Substitutions in a nanobody designed against a NodS family protein

Target, a NodS family protein from Sphingomonadaceae: MRFRCAGGTLTSMLARHCCQLLAADVSETALKRARNRCHALPNVDFATMQFPRQAPSASGFDLVVLSEVAYYWDDADINRAADWLAGLQSNSVILLVHYILETDYPQTGDEAVEKLLSALGDNVRQCRGDRHEKYRLDLWLKN

Starting nanobody, numbered sequentially rather than by an antibody scheme: DVQLVESGGGLVQPGGSLRLSCAASESTISTYAMAWYRQGPGEQRELVAVIYSSGSAKYADSVKGRFTISRDNAKNMVYLLMSNLRPEDTAVYYCNRYNQRPWGQGTQVTVSS

The predicted pose of the binder on its target:
């Protein structure tokens, strides 16, 4: 499962490593661009979705990608996202990729990811992380 | 896996200070949220402080204003500076990645007259 499609570059890269990929975004424009980039990839489906207020059943996924979404969330949405992620099967992979410099939103990428990790508590373990000048990558495993 | 060794515990009088150290080997810890936990006699293990990769920190209410968690990424270290220690701070203190098991041996802190 991938949230926030942008231009579909990450979606196309992920599709090579999945049997089936669902890419979701609130932006029809972003979905249109992602569909165009991924048009030759038969294992990719797209859906309009405002995660975490809208979400499919978690039981169908073993990889979830949260790219450039968490700093839009208020505290209630962080808790909704944590509750949804807690429903994943054991050893499901959660990949987070977020911009960490200044934003127009109430939360930075760091604050949102940190709140999500805190809200998940013992439901996840930290597997890998990378921090770059402009973004962070976090890889968690569902317990 | 990251190997973590706690040190710096000891016997201290009430009102005293100690600095605990957590040394990581083999793998860098700079990208992880790291935490200190403690377990007092007959008590359940409790979270004391968290330091996130960004450098921000959170504390249990019982230690706010007295304890400071910090990290030195160049030395691959996490610290817990404990000030104004009280007898109820007596515990074995453990360091790990936040929400990670299993726990190491820990370091004993005893606050007694």

All structures and binding effects described here are computed, and none has been measured.

1. Once Tyr52→Lys is made in CDR2 of the starting design, the predicted interaction with the target is severely undermined. The binder's Tyr52 packs against Glu114 on a target helix, whereas the mutant has no reliable docked position. Although lysine could pair with glutamate, this site may need a flat ring more than a complementary charge.

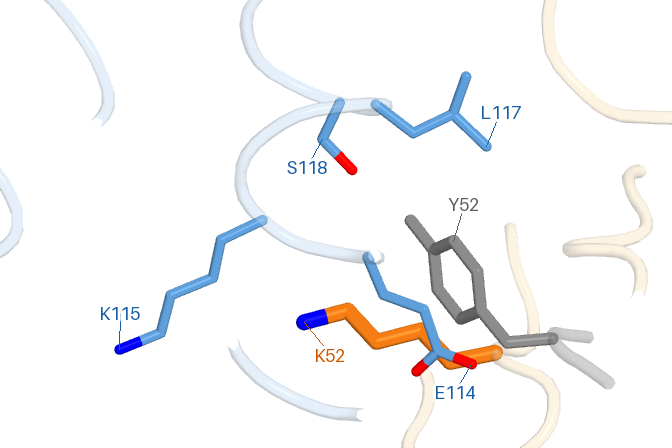
Tyr52→Lys near target Glu114, Lys115, Leu117 and Ser118, with the old side chain gray, the new one orange and target residues blue. These views use one predicted model apiece and draw its polar contacts as dashes; only those that persist from model to model count as bonds in the text.

2. Following Arg97→Lys in CDR3, the binder is predicted to bind more strongly than the starting design. Both residues hydrogen-bond to the backbone of Gln126 on a target strand, and the binder's Gln100 now also packs against target Arg125. The slimmer lysine may let CDR3 settle closer to the strand. This mutant becomes the current lead.

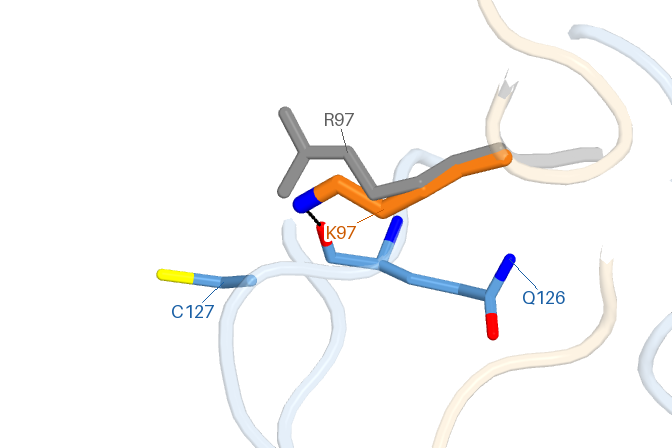
Arg97→Lys beside target Gln126 and Cys127.

3. Ser54→Arg in CDR2 yields a binder expected to grip the target far less firmly than the current lead. Ser54 rests against target Asp110 and hydrogen-bonds to Glu114, but with arginine no dependable complex is obtained. The long side chain probably fits poorly here, despite the acidic surroundings.

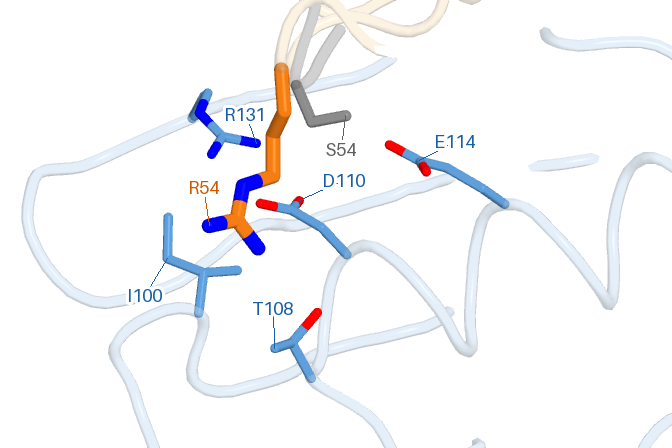
Ser54→Arg overlaid on the lead's pose, near target Asp110, Glu114 and Arg131.

4. In comparison to the current lead, the binder carrying Tyr52→His shows a gain in predicted affinity. Histidine packs against target Glu114 as tyrosine does, so the contacts alone do not explain the gain. A smaller polar ring may suit the glutamate while keeping the flat shape that lysine lacks. His52 joins Lys97 in the current lead.

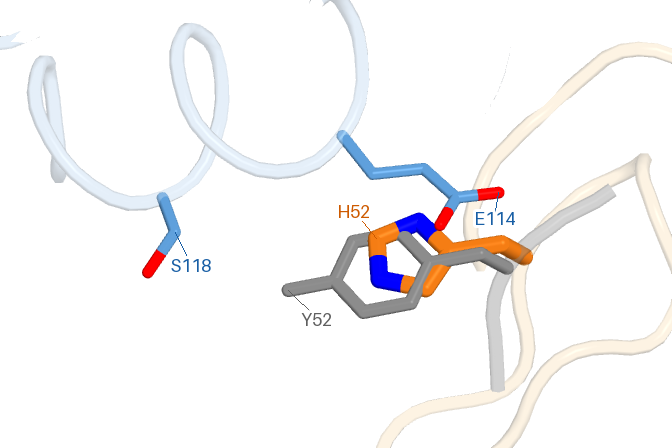
Tyr52→His beside target Glu114 and Ser118.

5. For the binder carrying Tyr32→Asn in CDR1, the modelled association is strongly disfavored relative to the current lead. Tyr32 lies across target Gln126, Cys127 and Arg128 and hydrogen-bonds to the Cys127 backbone, whereas asparagine only bonds to Gln126. The binder shifts: its Thr31 gains a hydrogen bond to Arg136, and His52 and Ser53 to Glu114, but Ala33 and Lys97 lose theirs to Gln126, and Ser54 its bond to Glu114. The ring appears to hold the binder in place on the strand.

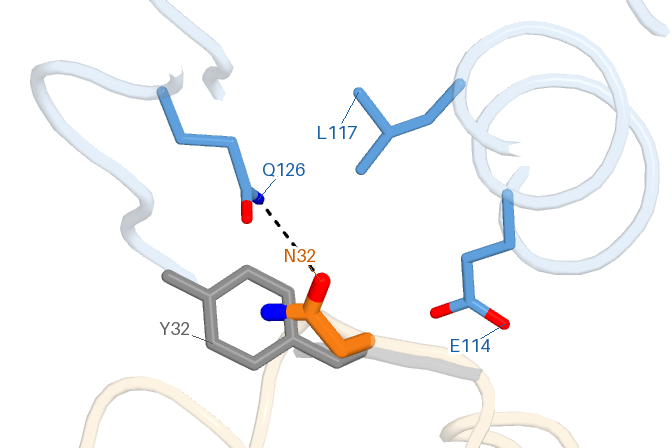
Tyr32→Asn, with the old binder overlaid on the new pose, near target Glu114, Leu117 and Gln126.

6. Applied together to the current lead, Thr31→His in CDR1 and Gln100→Tyr in CDR3 are predicted to disfavor binding. His31 keeps threonine's contact with target Gly129 but not with Asp130. Tyr100 still packs against Arg125 but lacks glutamine's hydrogen bond to the Gln126 backbone, and the binder's Tyr98 loses its packing and hydrogen bond with Ser118. Either larger side chain could be responsible.

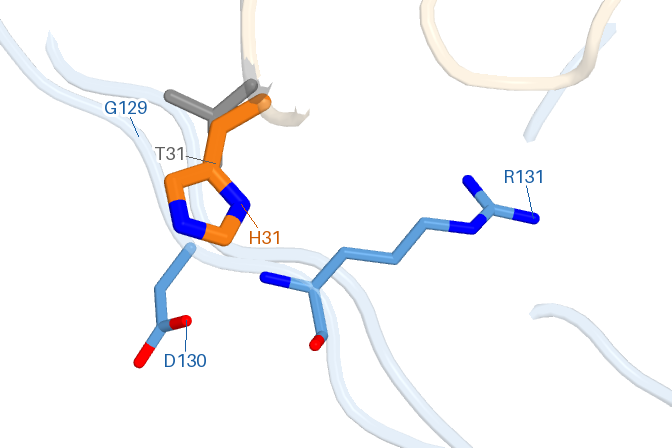
Thr31→His beside target Gly129, Asp130 and Arg131.

7. With Ser53→Ile in CDR2, the computed interaction is greatly weakened, and the binder cannot be placed with confidence. In the current lead, Ser53 only grazes target Arg131 and Arg136. A branched hydrophobic group may be poorly tolerated beside these charged residues, or may disturb the CDR2 loop.

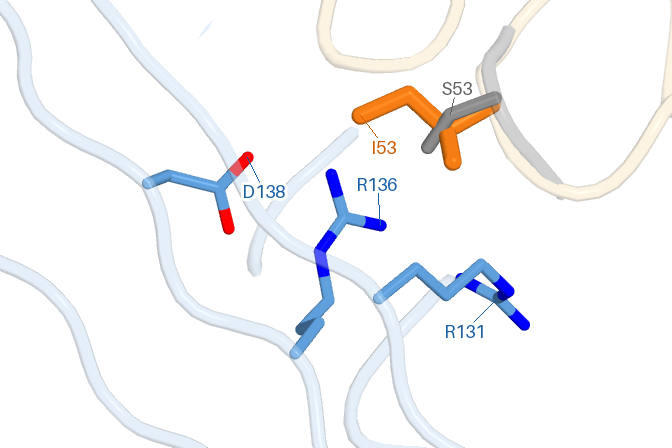
Ser53→Ile overlaid on the lead's pose, near target Arg131, Arg136 and Asp138.

8. Following Ser56→Thr in CDR2, the binder is expected to bind about as strongly as before. Both residues make only marginal contact with target Glu114, so the added methyl group seems to have little to act on. The current lead keeps Ser56.

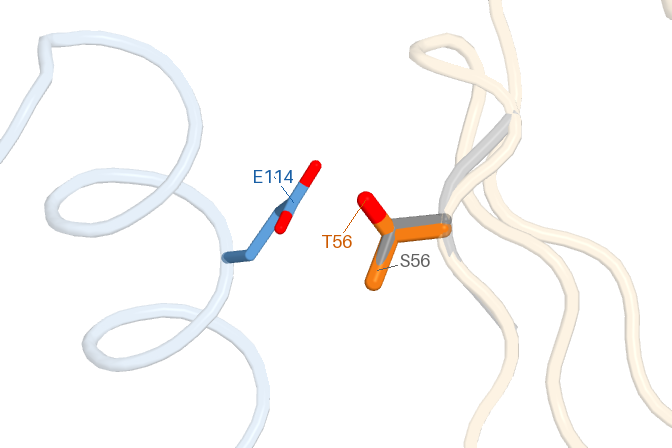
Ser56→Thr near target Glu114.

9. Ser54→Tyr yields a binder with a much looser predicted grip than the current lead. The ring packs against target Asp110, Glu111 and Glu114 but forfeits serine's hydrogen bond to Glu114. The binder's Thr31 and His52 gain hydrogen bonds to the Gly129 backbone and Glu114, respectively, while Tyr98 loses its bond to Ser118 and Gln100 its packing on Arg125. As with arginine, bulk at position 54 appears costly, even when it covers more of the helix.

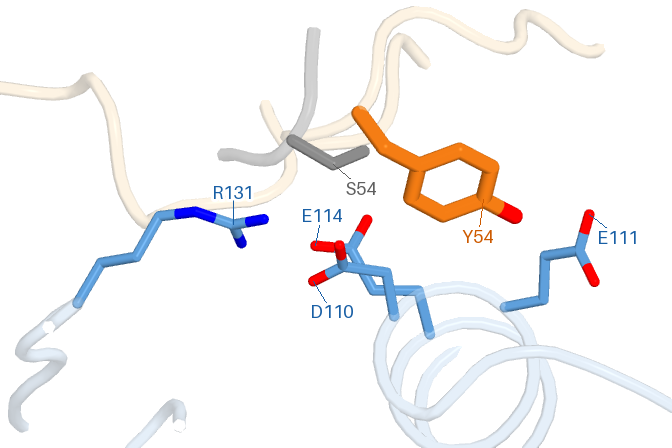
Ser54→Tyr beside target Asp110, Glu111, Glu114 and Arg131.

10. Compared with the current lead, the binder carrying Ser56→Tyr shows a loss of computed affinity. Tyrosine, like serine, scarcely reaches target Glu114. Elsewhere, the binder's Tyr32 loses its packing on Cys127, and Tyr98 its hydrogen bond to Ser118. The large ring adds no useful contact and may slightly alter how the binder sits.

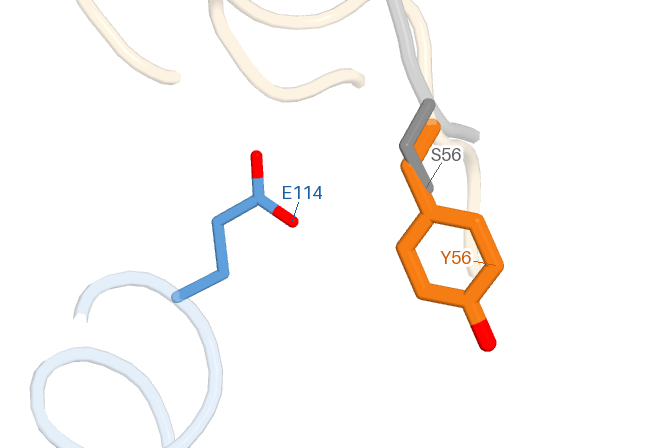
Ser56→Tyr near target Glu114.

11. For the binder carrying Thr31→Ser and Tyr32→Phe, the predicted association is favored over the current lead. Ser31 gives up contact with target Asp130 but packs against Gly129 and hydrogen-bonds to its backbone. Phe32 retains the packing across Gln126, Cys127 and Arg128 without tyrosine's hydrogen bond to Cys127, suggesting that the ring matters more than the hydroxyl. The two effects cannot be separated, and both substitutions enter the current lead.

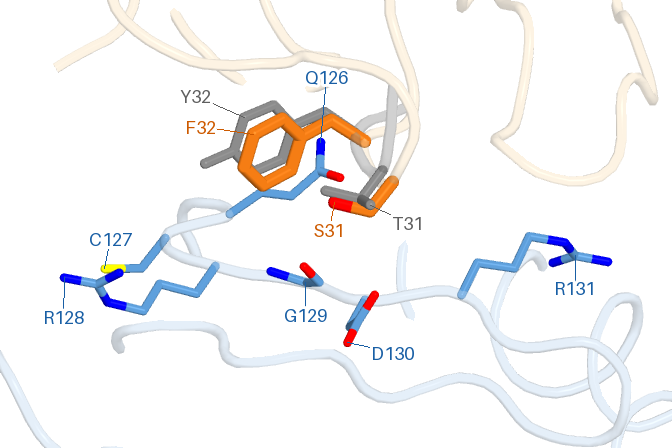
Thr31→Ser and Tyr32→Phe along target residues Gln126 to Arg131.

12. Applied to the current lead, Asn99→Ser in CDR3 heavily disfavors binding in the prediction. Asn99 hydrogen-bonds to the backbones of target Leu117 and Gly121 and packs against Gly121, in the loop following the helix. The mutant has no well-defined binding mode, probably because serine is too short to bridge both sites as the amide does.

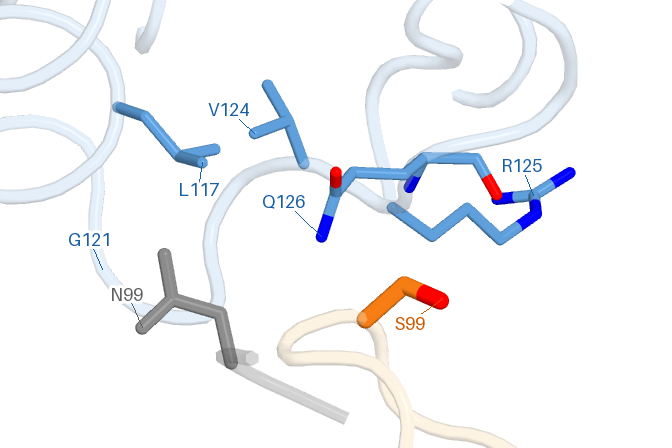
Asn99→Ser overlaid on the lead's pose, near target Leu117, Gly121 and Val124.

13. Once Phe32→Leu and Ser54→Pro are made, the modelled interaction is weakened. Leucine keeps contact with target Gln126 and Arg128 but not Cys127. Proline still packs against Asp110 but has no hydroxyl to offer Glu114, which bonds to the binder's Ser56 instead. Reduced coverage of the strand and the lost Ser54 bond are both plausible causes.

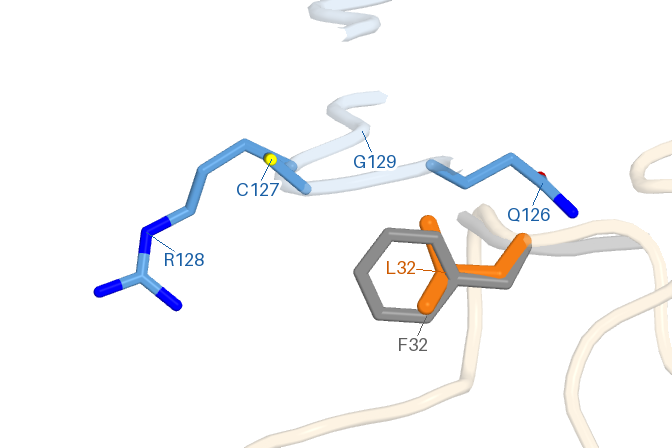
Phe32→Leu beside target Gln126, Cys127, Arg128 and Gly129.

14. Following Ala33→Thr in CDR1, predicted binding is about as strong as before. Threonine keeps the hydrogen bond from the binder's backbone to target Gln126 and adds packing against Leu117. However, the binder's Tyr98 loses its hydrogen bonds to Ser118 and Gln126, which may offset the gain. Ala33 stays in the current lead.

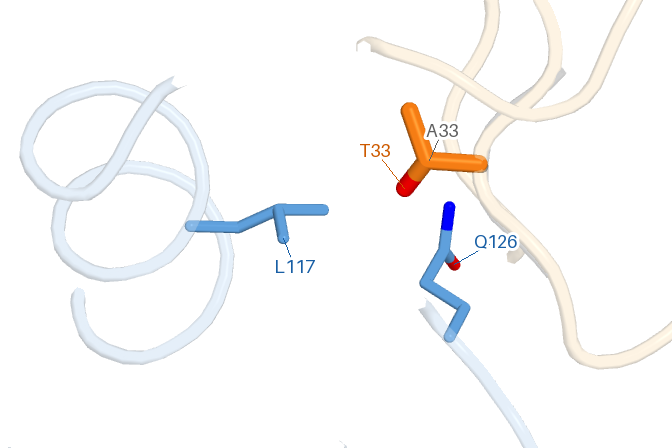
Ala33→Thr beside target Leu117 and Gln126.

15. Ser56→Asn with Lys97→Arg yields a binder expected to hold the target less firmly than the current lead. Asn56 packs against and hydrogen-bonds to target Glu114, which serine hardly reaches, and Arg97 keeps the bond to the Gln126 backbone. These contacts do not explain the decline. Mutant 2 points to the return of arginine as the likely cause, although Asn56 is not tested alone.

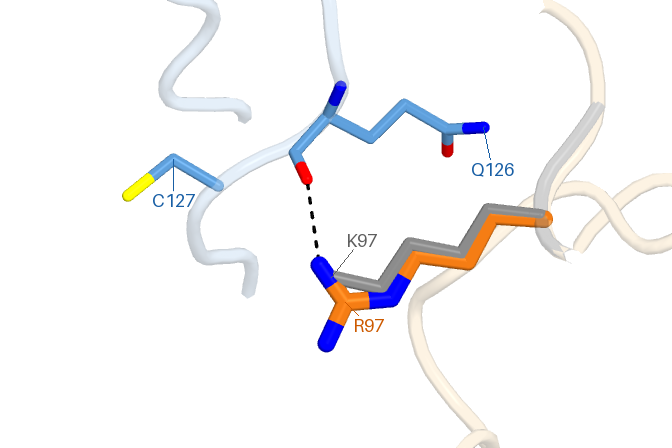
Lys97→Arg beside target Gln126 and Cys127.

16. Relative to the current lead, the binder carrying Phe32→Tyr and Ser53→Lys shows a large loss of predicted affinity. In the lead, Phe32 covers target Gln126 to Arg128, and Ser53 brushes Arg131 and Arg136; the mutant has no trustworthy pose. Because earlier leads accommodate Tyr32, suspicion falls on Lys53, which would bring bulk and positive charge close to two arginines.

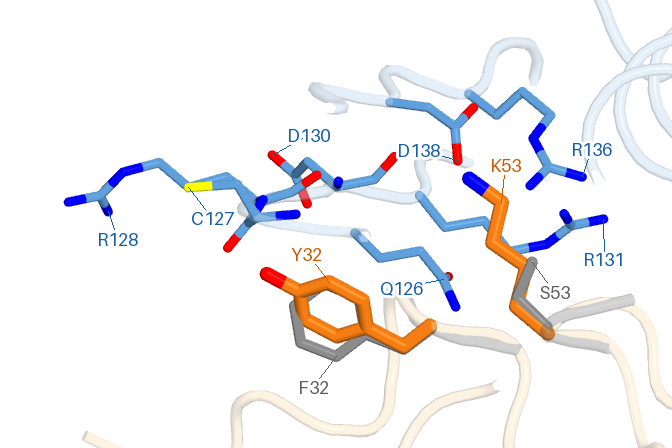
Phe32→Tyr and Ser53→Lys overlaid on the lead's pose, near target Gln126, Cys127, Arg128, Arg131 and Arg136.

17. For the binder carrying Phe32→Asp and Asn99→Val, the computed association is strongly disfavored relative to the current lead, and no credible docked structure emerges. Aspartate removes the ring lying across target Gln126 to Arg128, and valine's side chain cannot make the hydrogen bonds to Leu117 and Gly121. Other single substitutions at each position are already very damaging, so either could suffice.

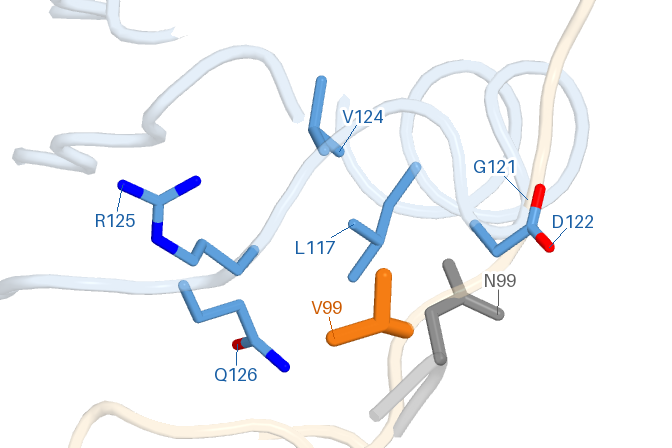
Asn99→Val overlaid on the lead's pose, near target Leu117, Gly121, Asp122 and Val124.

The best design overall is mutant 11, which carries Thr31→Ser, Tyr32→Phe, Tyr52→His and Arg97→Lys. It has a confidently modelled interface and is predicted to bind far better than the starting nanobody.

Final sequence: DVQLVESGGGLVQPGGSLRLSCAASESTISSFAMAWYRQGPGEQRELVAVIHSSGSAKYADSVKGRFTISRDNAKNMVYLLMSNLRPEDTAVYYCNKYNQRPWGQGTQVTVSS

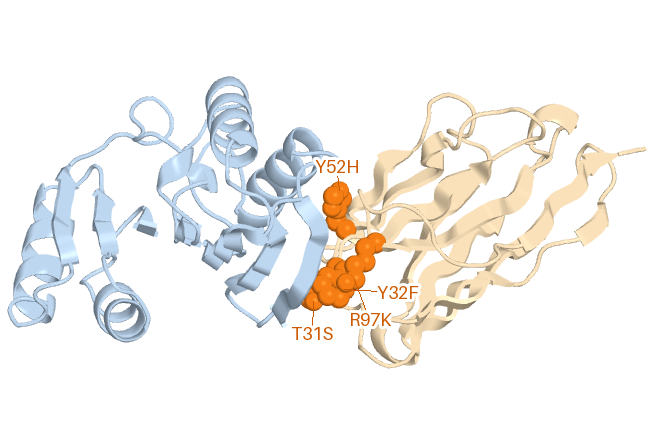
The final complex, with the target pale blue, the binder pale orange and the side chains that differ from the start shown as orange spheres.

The predictions favor a binder that spans the target's Arg125–Gly129 strand and Asp110–Ser118 helix, largely through packing and backbone hydrogen bonds. Along the strand, they favor an aromatic ring at binder position 32, best as Phe paired with Ser31, and Lys over Arg at 97. The binder's Ala33, Tyr98 and Gln100 also hydrogen-bond to target Gln126, and Tyr98 packs against Leu117 and Ser118, although it is never varied. Binder position 99 appears to need the asparagine amide to reach the backbones of Leu117 and Gly121.

Facing target Glu114, the preferred binder residues are a compact polar ring, His, at 52 and a small hydrogen-bonding Ser at 54. Position 53 is best left as Ser, while 33 and 56 tolerate Thr without benefit. The predictions argue against bulky side chains at 53, 54 and 56, against losing the ring at 32 or the amide at 99, and against placing Lys at 52 or Arg at 54 simply because the neighboring target residues are acidic.